The target is a thioesterase domain-containing protein, or possibly one domain of it. The site is made mostly of loops, with a few residues from neighbouring strands, and the binder is a 125-residue nanobody. All structures and outcomes here are unverified predictions from a structural model, not measurements.

Target sequence: MTAVGDPGPFSAHLGFRVVRADGDGAVVEADPGPEHLNGGGILHGGYLSALLDSATGWAVHAAGPEGMIAPHVQLNAQFLKAGVAGQPLVCTATCTSVGGRICTTQGEVTQAGRVIARATGTHAVISRG

Starting binder sequence: QVQLVESGGGVVQPGRSLRLSCAASGSISSIILMGWYRQAPGKQRELVASIVSENDYTNYADSVKGRFTISRDNSKNTMYLQMNSLKPEDTAVYYCYAYSGRNGDWDYGDLKLYWGQGTQVTVSS

Co-folded model of the target and the binder:
Amino acid sequence: MTAVGDPGPFSAHLGFRVVRADGDGAVVEADPGPEHLNGGGILHGGYLSALLDSATGWAVHAAGPEGMIAPHVQLNAQFLKAGVAGQPLVCTATCTSVGGRICTTQGEVTQAGRVIARATGTHAVISRG
Amino acid sequence: QVQLVESGGGVVQPGRSLRLSCAASGSISSIILMGWYRQAPGKQRELVASIVSENDYTNYADSVKGRFTISRDNSKNTMYLQMNSLKPEDTAVYYCYAYSGRNGDWDYGDLKLYWGQGTQVTVSS
């Protein structure tokens, strides 16, 4: 079983699979197809951003105390190389700090042995549901 | 410019085999990845298999793993798809596709996606 929890309807719709999420970080995998391309025929930046959002979200969830809710308030992505349909994506993320009110994350997307995108995330801790 | 010409499609009975070919011509020195998508009536185009030129890394859809094999003949700039143990669910138009980028470079602005015209594969009893 590669899934570690419910990814939510958007991530499930995009086909993201959470392979690992623990205190050392998170790994989310995806299989991009033609529906994930921009008009130029390469992977849409929004698709890659969604993948980074998912992985960093899982990383902070796994790093914090049980029951902590810390949604993104910022995601800053860099698109370094073009991604293509037909080769798998692996997104790795770590939680770089867990504070009382703010958590920070970083993430990286790899395809075919190349880093194609990176991001940093800022998360606001909601201590009460 | 890159042109892709598919061949090898046809009508076969379940359990039989076919081999598809995709010949690339034109500015072929810049091809970084080739592969196959297929589209059945009323369905979205889906990945079948792809192969990266630099290192021959392959990827397969779960539905074809163990039955289909993608390969290349570098001397002819031709890609093949060996399709064994064919099922009615494999019935589709199969499209060859390629990404072209300058000398294996995946830089924004340099990658271009090309599609072939498609070849019909029909698996029926």

Numbering runs sequentially along each chain and follows no antibody scheme. The site includes the target's stretch from Phe79 to Pro88, flanked by Pro34, Gly41, Ile42, Gln111, Ala112 and Arg114. In the starting design, the binder's CDR1, CDR2 and framework gather mainly around the target's Gly86 and Gln87, while CDR3 covers Phe79 to Ala85 and reaches Gly41 and Ile42. Salt bridges join the binder's Glu54 to the target's Arg114, and the binder's Asp105 and Asp107 to the target's Lys81. Each variant edits the best design so far, which is initially the starting design.

The binder with Y99F is predicted to be a much weaker hit than the starting design. Its CDR3 residue Tyr99 hydrogen-bonds to the backbone of the target's Gly41 and Ala85 and rests against Val84. Phenylalanine keeps the ring but lacks the hydroxyl, and the model cannot place the variant with confidence. That hydroxyl probably helps fix the binder in position.

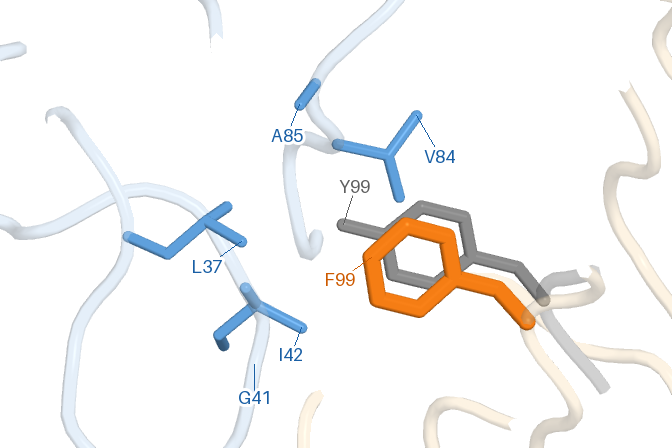
Y99F beside the target's Gly41, Val84 and Ala85, with the old side chain in gray, the new one in orange and target residues in blue. In every panel, a dashed line is a polar contact in that particular model; some don't hold up in repeat predictions, and the text doesn't count them.

For the variant combining S53P and Y99F, the computed verdict is a severely impaired binder. The binder's Ser53, in CDR2, has no lasting contact with the target, and again no reliable pose emerges. Y99F does this much on its own, so the effect of the proline cannot be read.

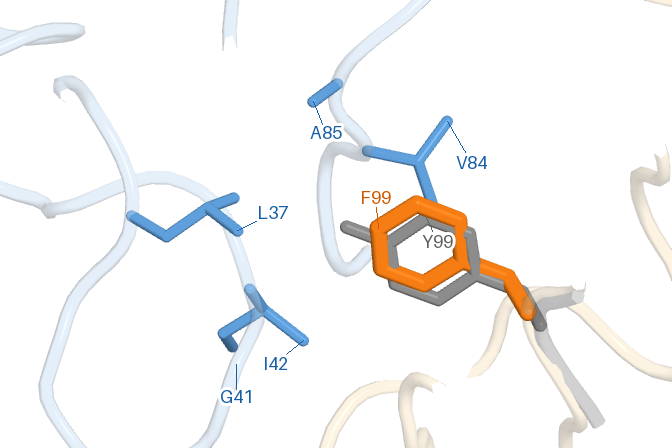
The Y99F edit of this variant, with the target's Gly41, Ile42, Val84 and Ala85.

The model says Y97W weakens the interface. The binder's Tyr97, in CDR3, hydrogen-bonds to the backbone of the target's Ala85, whereas tryptophan lies against Gly86 without that bond. The binder's Leu33 gains contact with the target's Val84, but its Tyr108 loses Phe79, Leu80 and a hydrogen bond to the Lys81 backbone. The larger ring seems to trade a directed bond for packing that fits less well.

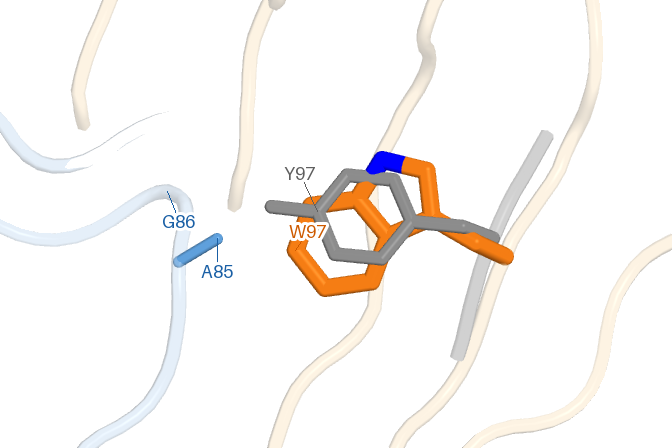
Y97W next to the target's Ala85 and Gly86.

L113S, when placed in the best design so far, shifts predicted binding very unfavorably. The binder's Leu113, in CDR3, only grazes the target's Leu37 and Gly41, yet the serine variant has no dependable pose. Such light contact hardly explains the loss. The leucine may also support the shape of its own loop.

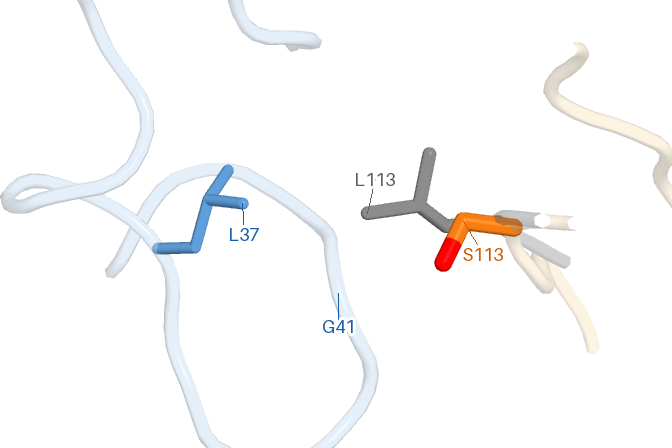
L113S with the target's Leu37 and Gly41.

If we introduce S53T, the model gives tighter binding. Neither serine nor threonine holds a contact with the target from this CDR2 position, so the contacts do not explain the gain. A β-branched side chain might steady the loop. S53T is carried forward, and this variant becomes the best design so far.

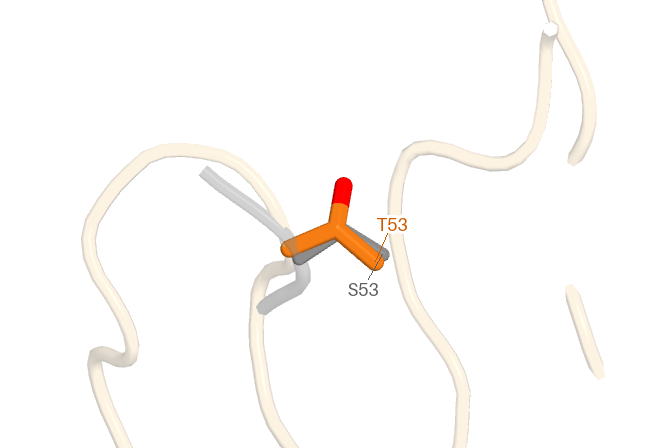
S53T, with no target residue near enough to be drawn.

The Y57K edit seems to hurt predicted binding. In CDR2, the binder's Tyr57 lies against the target's Ala112 and hydrogen-bonds through its own backbone to Gln87. Lysine merely brushes Gln87. The binder's Ser50 gains packing against the target's Gly86, but its Tyr97 loses the bond to Ala85. A flexible, charged chain is probably a poor substitute for a flat ring on this uncharged patch.

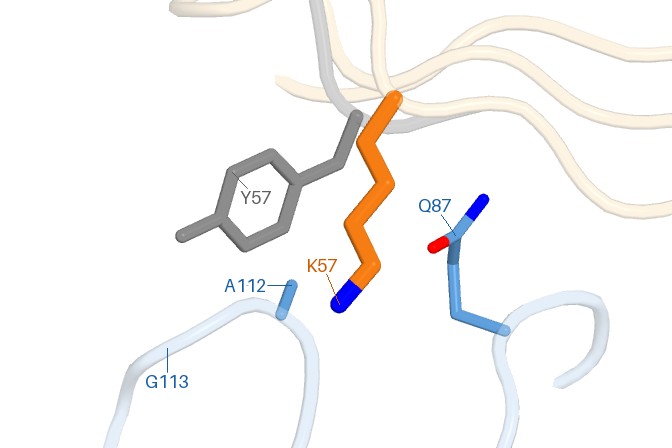
Y57K near the target's Gln87, Ala112 and Gly113.

With Y99T, the binder is a far weaker predicted hit than the best design so far. Threonine has a hydroxyl, but it makes none of tyrosine's contacts with the target's Gly41, Val84 and Ala85, presumably because it is too short. The binder's Tyr97 also loses the target's Ala85 and its Trp106 loses Gln111, while its Leu33 picks up Val84.

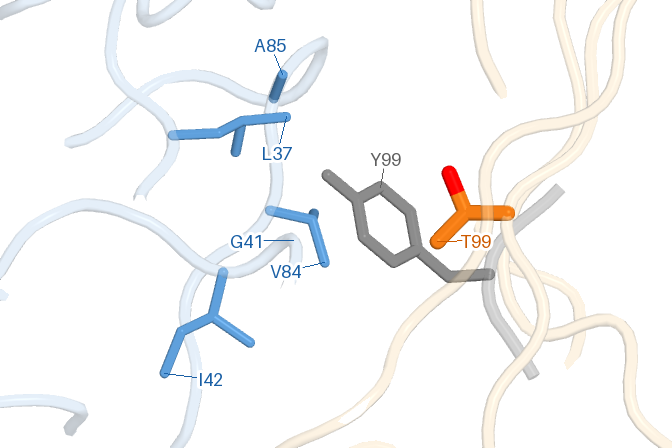
Y99T with the target's Gly41, Val84 and Ala85.

The variant carrying Y99S and L111M comes out of the model heavily impaired. The binder's Ser99 just skims the target's Val84 and makes neither backbone bond. Also in CDR3, Met111 keeps leucine's contact with the target's Ile42 and adds Ala82. Given the earlier results, the loss of Tyr99 is the likelier cause, though this variant does not separate the edits.

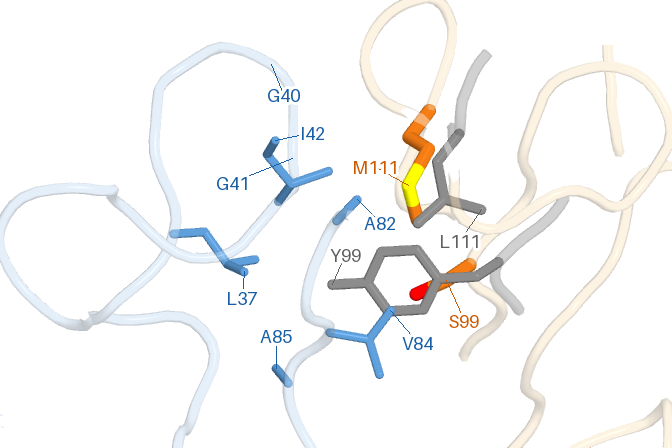
L111M and Y99S among the target's Gly41, Ile42, Ala82, Val84 and Ala85.

According to the model, I32V together with Y108I strengthens the interface. The binder's position 32, in CDR1, has no persistent target contact before or after. In CDR3, Ile108 keeps tyrosine's packing against the target's Ile42, Phe79, Lys81 and Ala82, but gives up Leu80 and the hydrogen bond to the Lys81 backbone. This largely nonpolar patch appears to accept a compact aliphatic side chain.

Elsewhere, the binder's Tyr57 exchanges its bond to the target's Gln87 and its contact with Ala112 for packing against Gln87 and Pro88, and the binder's Trp106 loses Gln111. Neither edit is tested alone, so the credit belongs to the pair. Both join S53T in the best design so far.

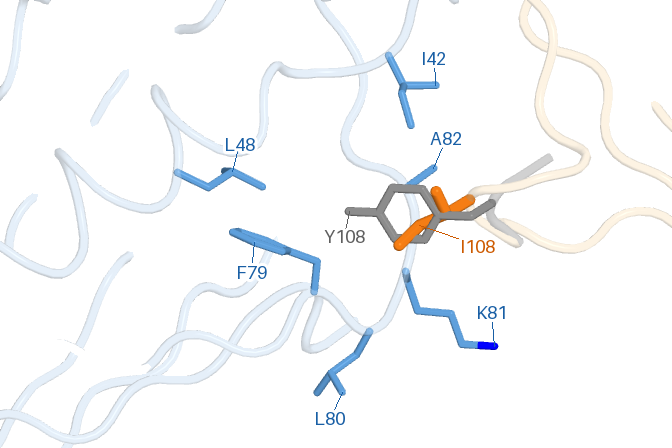
Y108I against the target's Ile42, Phe79, Leu80, Lys81 and Ala82.

Placing S50T and L111S in the best design so far lowers modelled binding sharply. In CDR2, Thr50 keeps serine's hydrogen bonds to the target's Gln87 and the Gly86 backbone, and adds packing against Gly86. Ser111, however, hardly reaches the target's Ile42 and Ala82, which leucine covers. The binder's Tyr37 loses a bond to the target's Gly86 and its Tyr57 loses Gln87 and Pro88, although Trp106 and Ile108 gain contact with the target's Gln111 and Leu80, respectively. Lost hydrophobic cover is a plausible cause, but crowding by the threonine cannot be excluded.

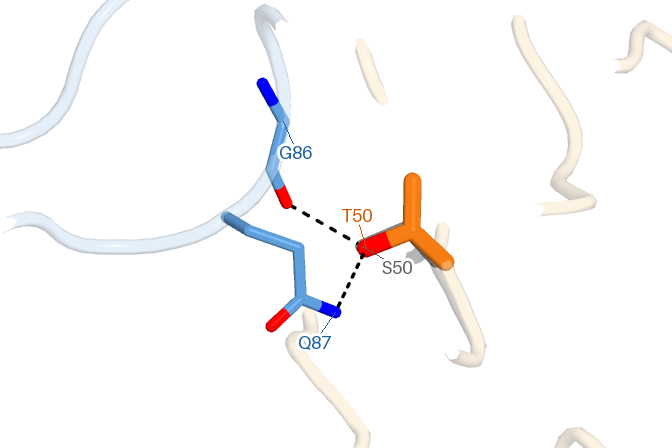
S50T beside the target's Gly86 and Gln87.

If we introduce L33R and Y99F, the prediction is much looser binding. The binder's Leu33, in CDR1, sits against the target's Gln87, but the variant has no trustworthy pose in which to assess the arginine. The missing Tyr99 hydroxyl could account for the result by itself.

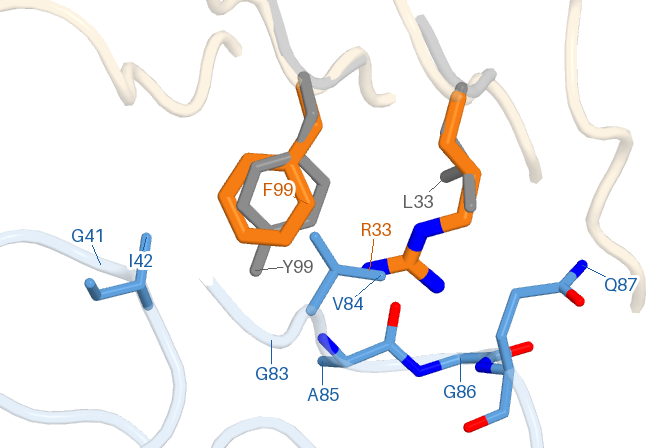
Y99F and L33R near the target's Gly41, Val84, Ala85 and Gln87, with the variant laid onto the earlier design's pose.

The N55G edit appears to hurt greatly in the model. The binder's Asn55, in CDR2, makes only glancing contact with the target's Ala112, and glycine makes no steady one, yet the whole binder repositions. Its Leu33 moves from the target's Gln87 to Val84, its Tyr37 leaves Pro34 and Gly86 for the Gly41 backbone, and its Leu47 meets the target's Leu37. The local contact is too small to explain this, and glycine may make CDR2 too flexible.

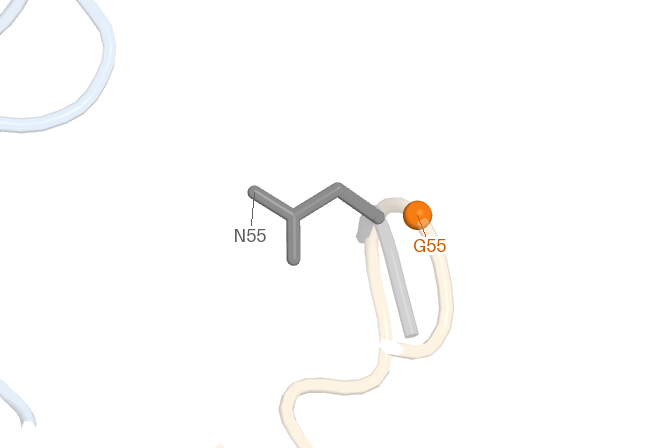
N55G, with the old binder laid onto the variant's pose and no target residue close enough to show.

The binder with Y97I is expected to be a weaker hit than the best design so far. Isoleucine cannot hydrogen-bond to the backbone of the target's Ala85 and finds no stable contact instead. The binder's Tyr57 returns to its earlier contacts with the target's Gln87 and Ala112, and its Trp106 loses Ala112. A larger and a smaller replacement both lose the Ala85 bond, which suggests that this bond is what tyrosine contributes.

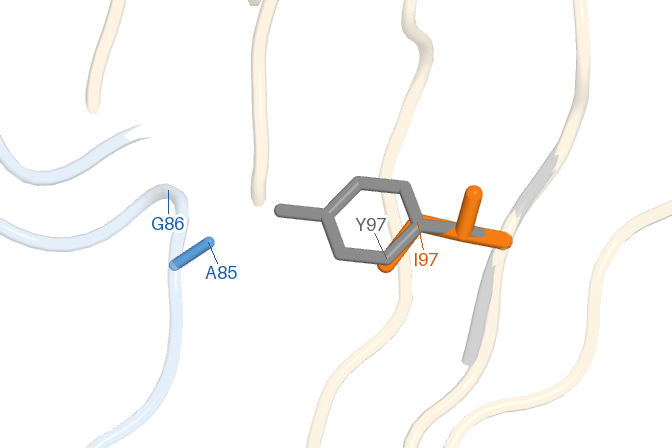
Y97I with the target's Ala85 and Gly86.

For the Y99G variant, the modelled verdict is a badly impaired binder. Glycine removes both the ring that meets the target's Val84 and the hydroxyl that reaches Gly41 and Ala85, and the model settles on no clear pose.

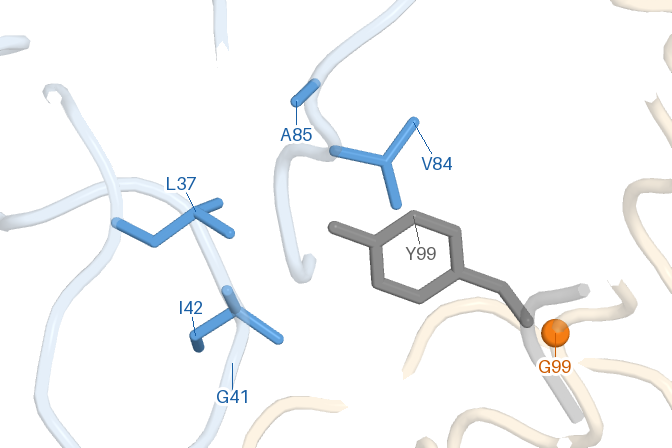
Y99G with the target's Gly41, Val84 and Ala85.

The model says V52I with Y99F greatly weakens the interface. In CDR2, Ile52 keeps valine's contact with the target's Gln87 and adds Ala112. The binder's Phe99 lies against the target's Gly41 and Val84 but forms neither hydrogen bond. The binder's Tyr37, Tyr57 and Tyr97 also lose their holds on the target's Gly86, Gln87 and Ala85, respectively. Ring packing seems insufficient without the hydroxyl, and the effect of V52I alone is unknown.

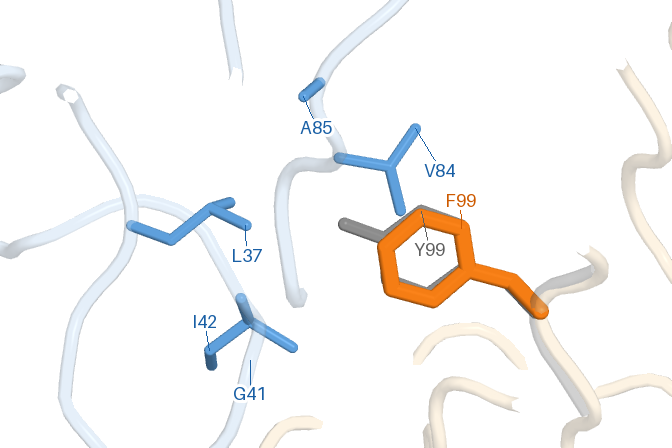
The Y99F edit of this variant, beside the target's Gly41, Val84 and Ala85.

Y99M, when placed in the best design so far, shifts computed binding far in the unfavorable direction. Methionine meets the target's Ile42 instead of Gly41, Val84 and Ala85, and the binder docks differently. Its Leu33 moves from the target's Gln87 to Val84, its Tyr37 loses Pro34 and Gly86, and its Asn55 and Asn59 take up Gln87 and Pro34, respectively. A long nonpolar chain apparently cannot hold the original arrangement.

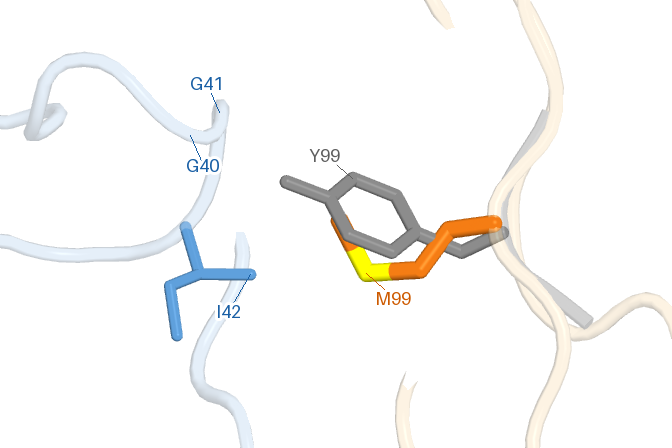
Y99M near the target's Gly40, Gly41 and Ile42, with the old binder laid onto the variant's pose.

If we introduce L111M alone, we see tighter predicted binding. The binder's Met111 covers the target's Ile42 and Ala82 just as leucine does, and its Tyr57 regains a hydrogen bond from its backbone to the target's Gln87. The local contacts do not explain the gain, though flexible methionine may fit this nonpolar surface more closely. The result also points to Y99S as the cause of the earlier pair's loss. L111M is kept.

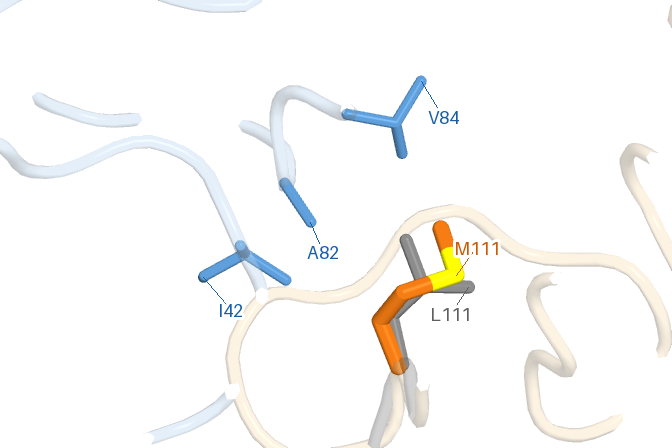
L111M against the target's Ile42, Ala82 and Val84.

The best design overall carries I32V, S53T, Y108I and L111M. It is predicted to bind far better than the starting design, and its interface is modelled with confidence.

Final binder sequence: QVQLVESGGGVVQPGRSLRLSCAASGSISSIVLMGWYRQAPGKQRELVASIVTENDYTNYADSVKGRFTISRDNSKNTMYLQMNSLKPEDTAVYYCYAYSGRNGDWDIGDMKLYWGQGTQVTVSS

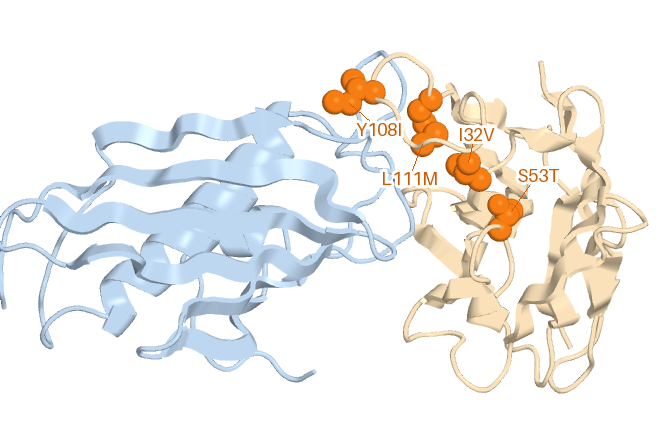
The whole final complex, with the target in pale blue, the binder in pale orange and the side chains that differ from the start as orange spheres.

The predictions favor a binder that hydrogen-bonds to the exposed backbone of the target's loops. The strongest preference is for tyrosine at binder position 99, whose ring seems to hold its hydroxyl within reach of the target's Gly41 and Ala85. Phenylalanine, threonine, glycine and methionine each fare far worse alone. Tyrosine is also preferred at binder position 97, where it bonds to the same Ala85.

Beside these bonds, the predictions favor nonpolar cover over the target's Ile42, Phe79 and Ala82. Methionine does better than leucine at binder position 111, and isoleucine suits position 108, at least alongside Val32. On the CDR2 side, the model prefers Thr53, Asn55 and Tyr57.

The final interface also retains several contacts that no variant tests in isolation. The binder's Ser50, Asn59 and Tyr37 bond to the target's Gly86 backbone, and its Trp106 pairs backbone to backbone with Ala82 while lying against Val84, Ala112 and Arg114. The binder's Glu54 and Asp107 meet the target's Arg114 and Lys81.

The predictions argue against replacing the binder's Tyr99 or Tyr97, and against lysine at 57, glycine at 55, serine at 113 and the pairing of Thr50 with Ser111. They also favor caution with residues that scarcely contact the target, since edits there can disturb the whole pose.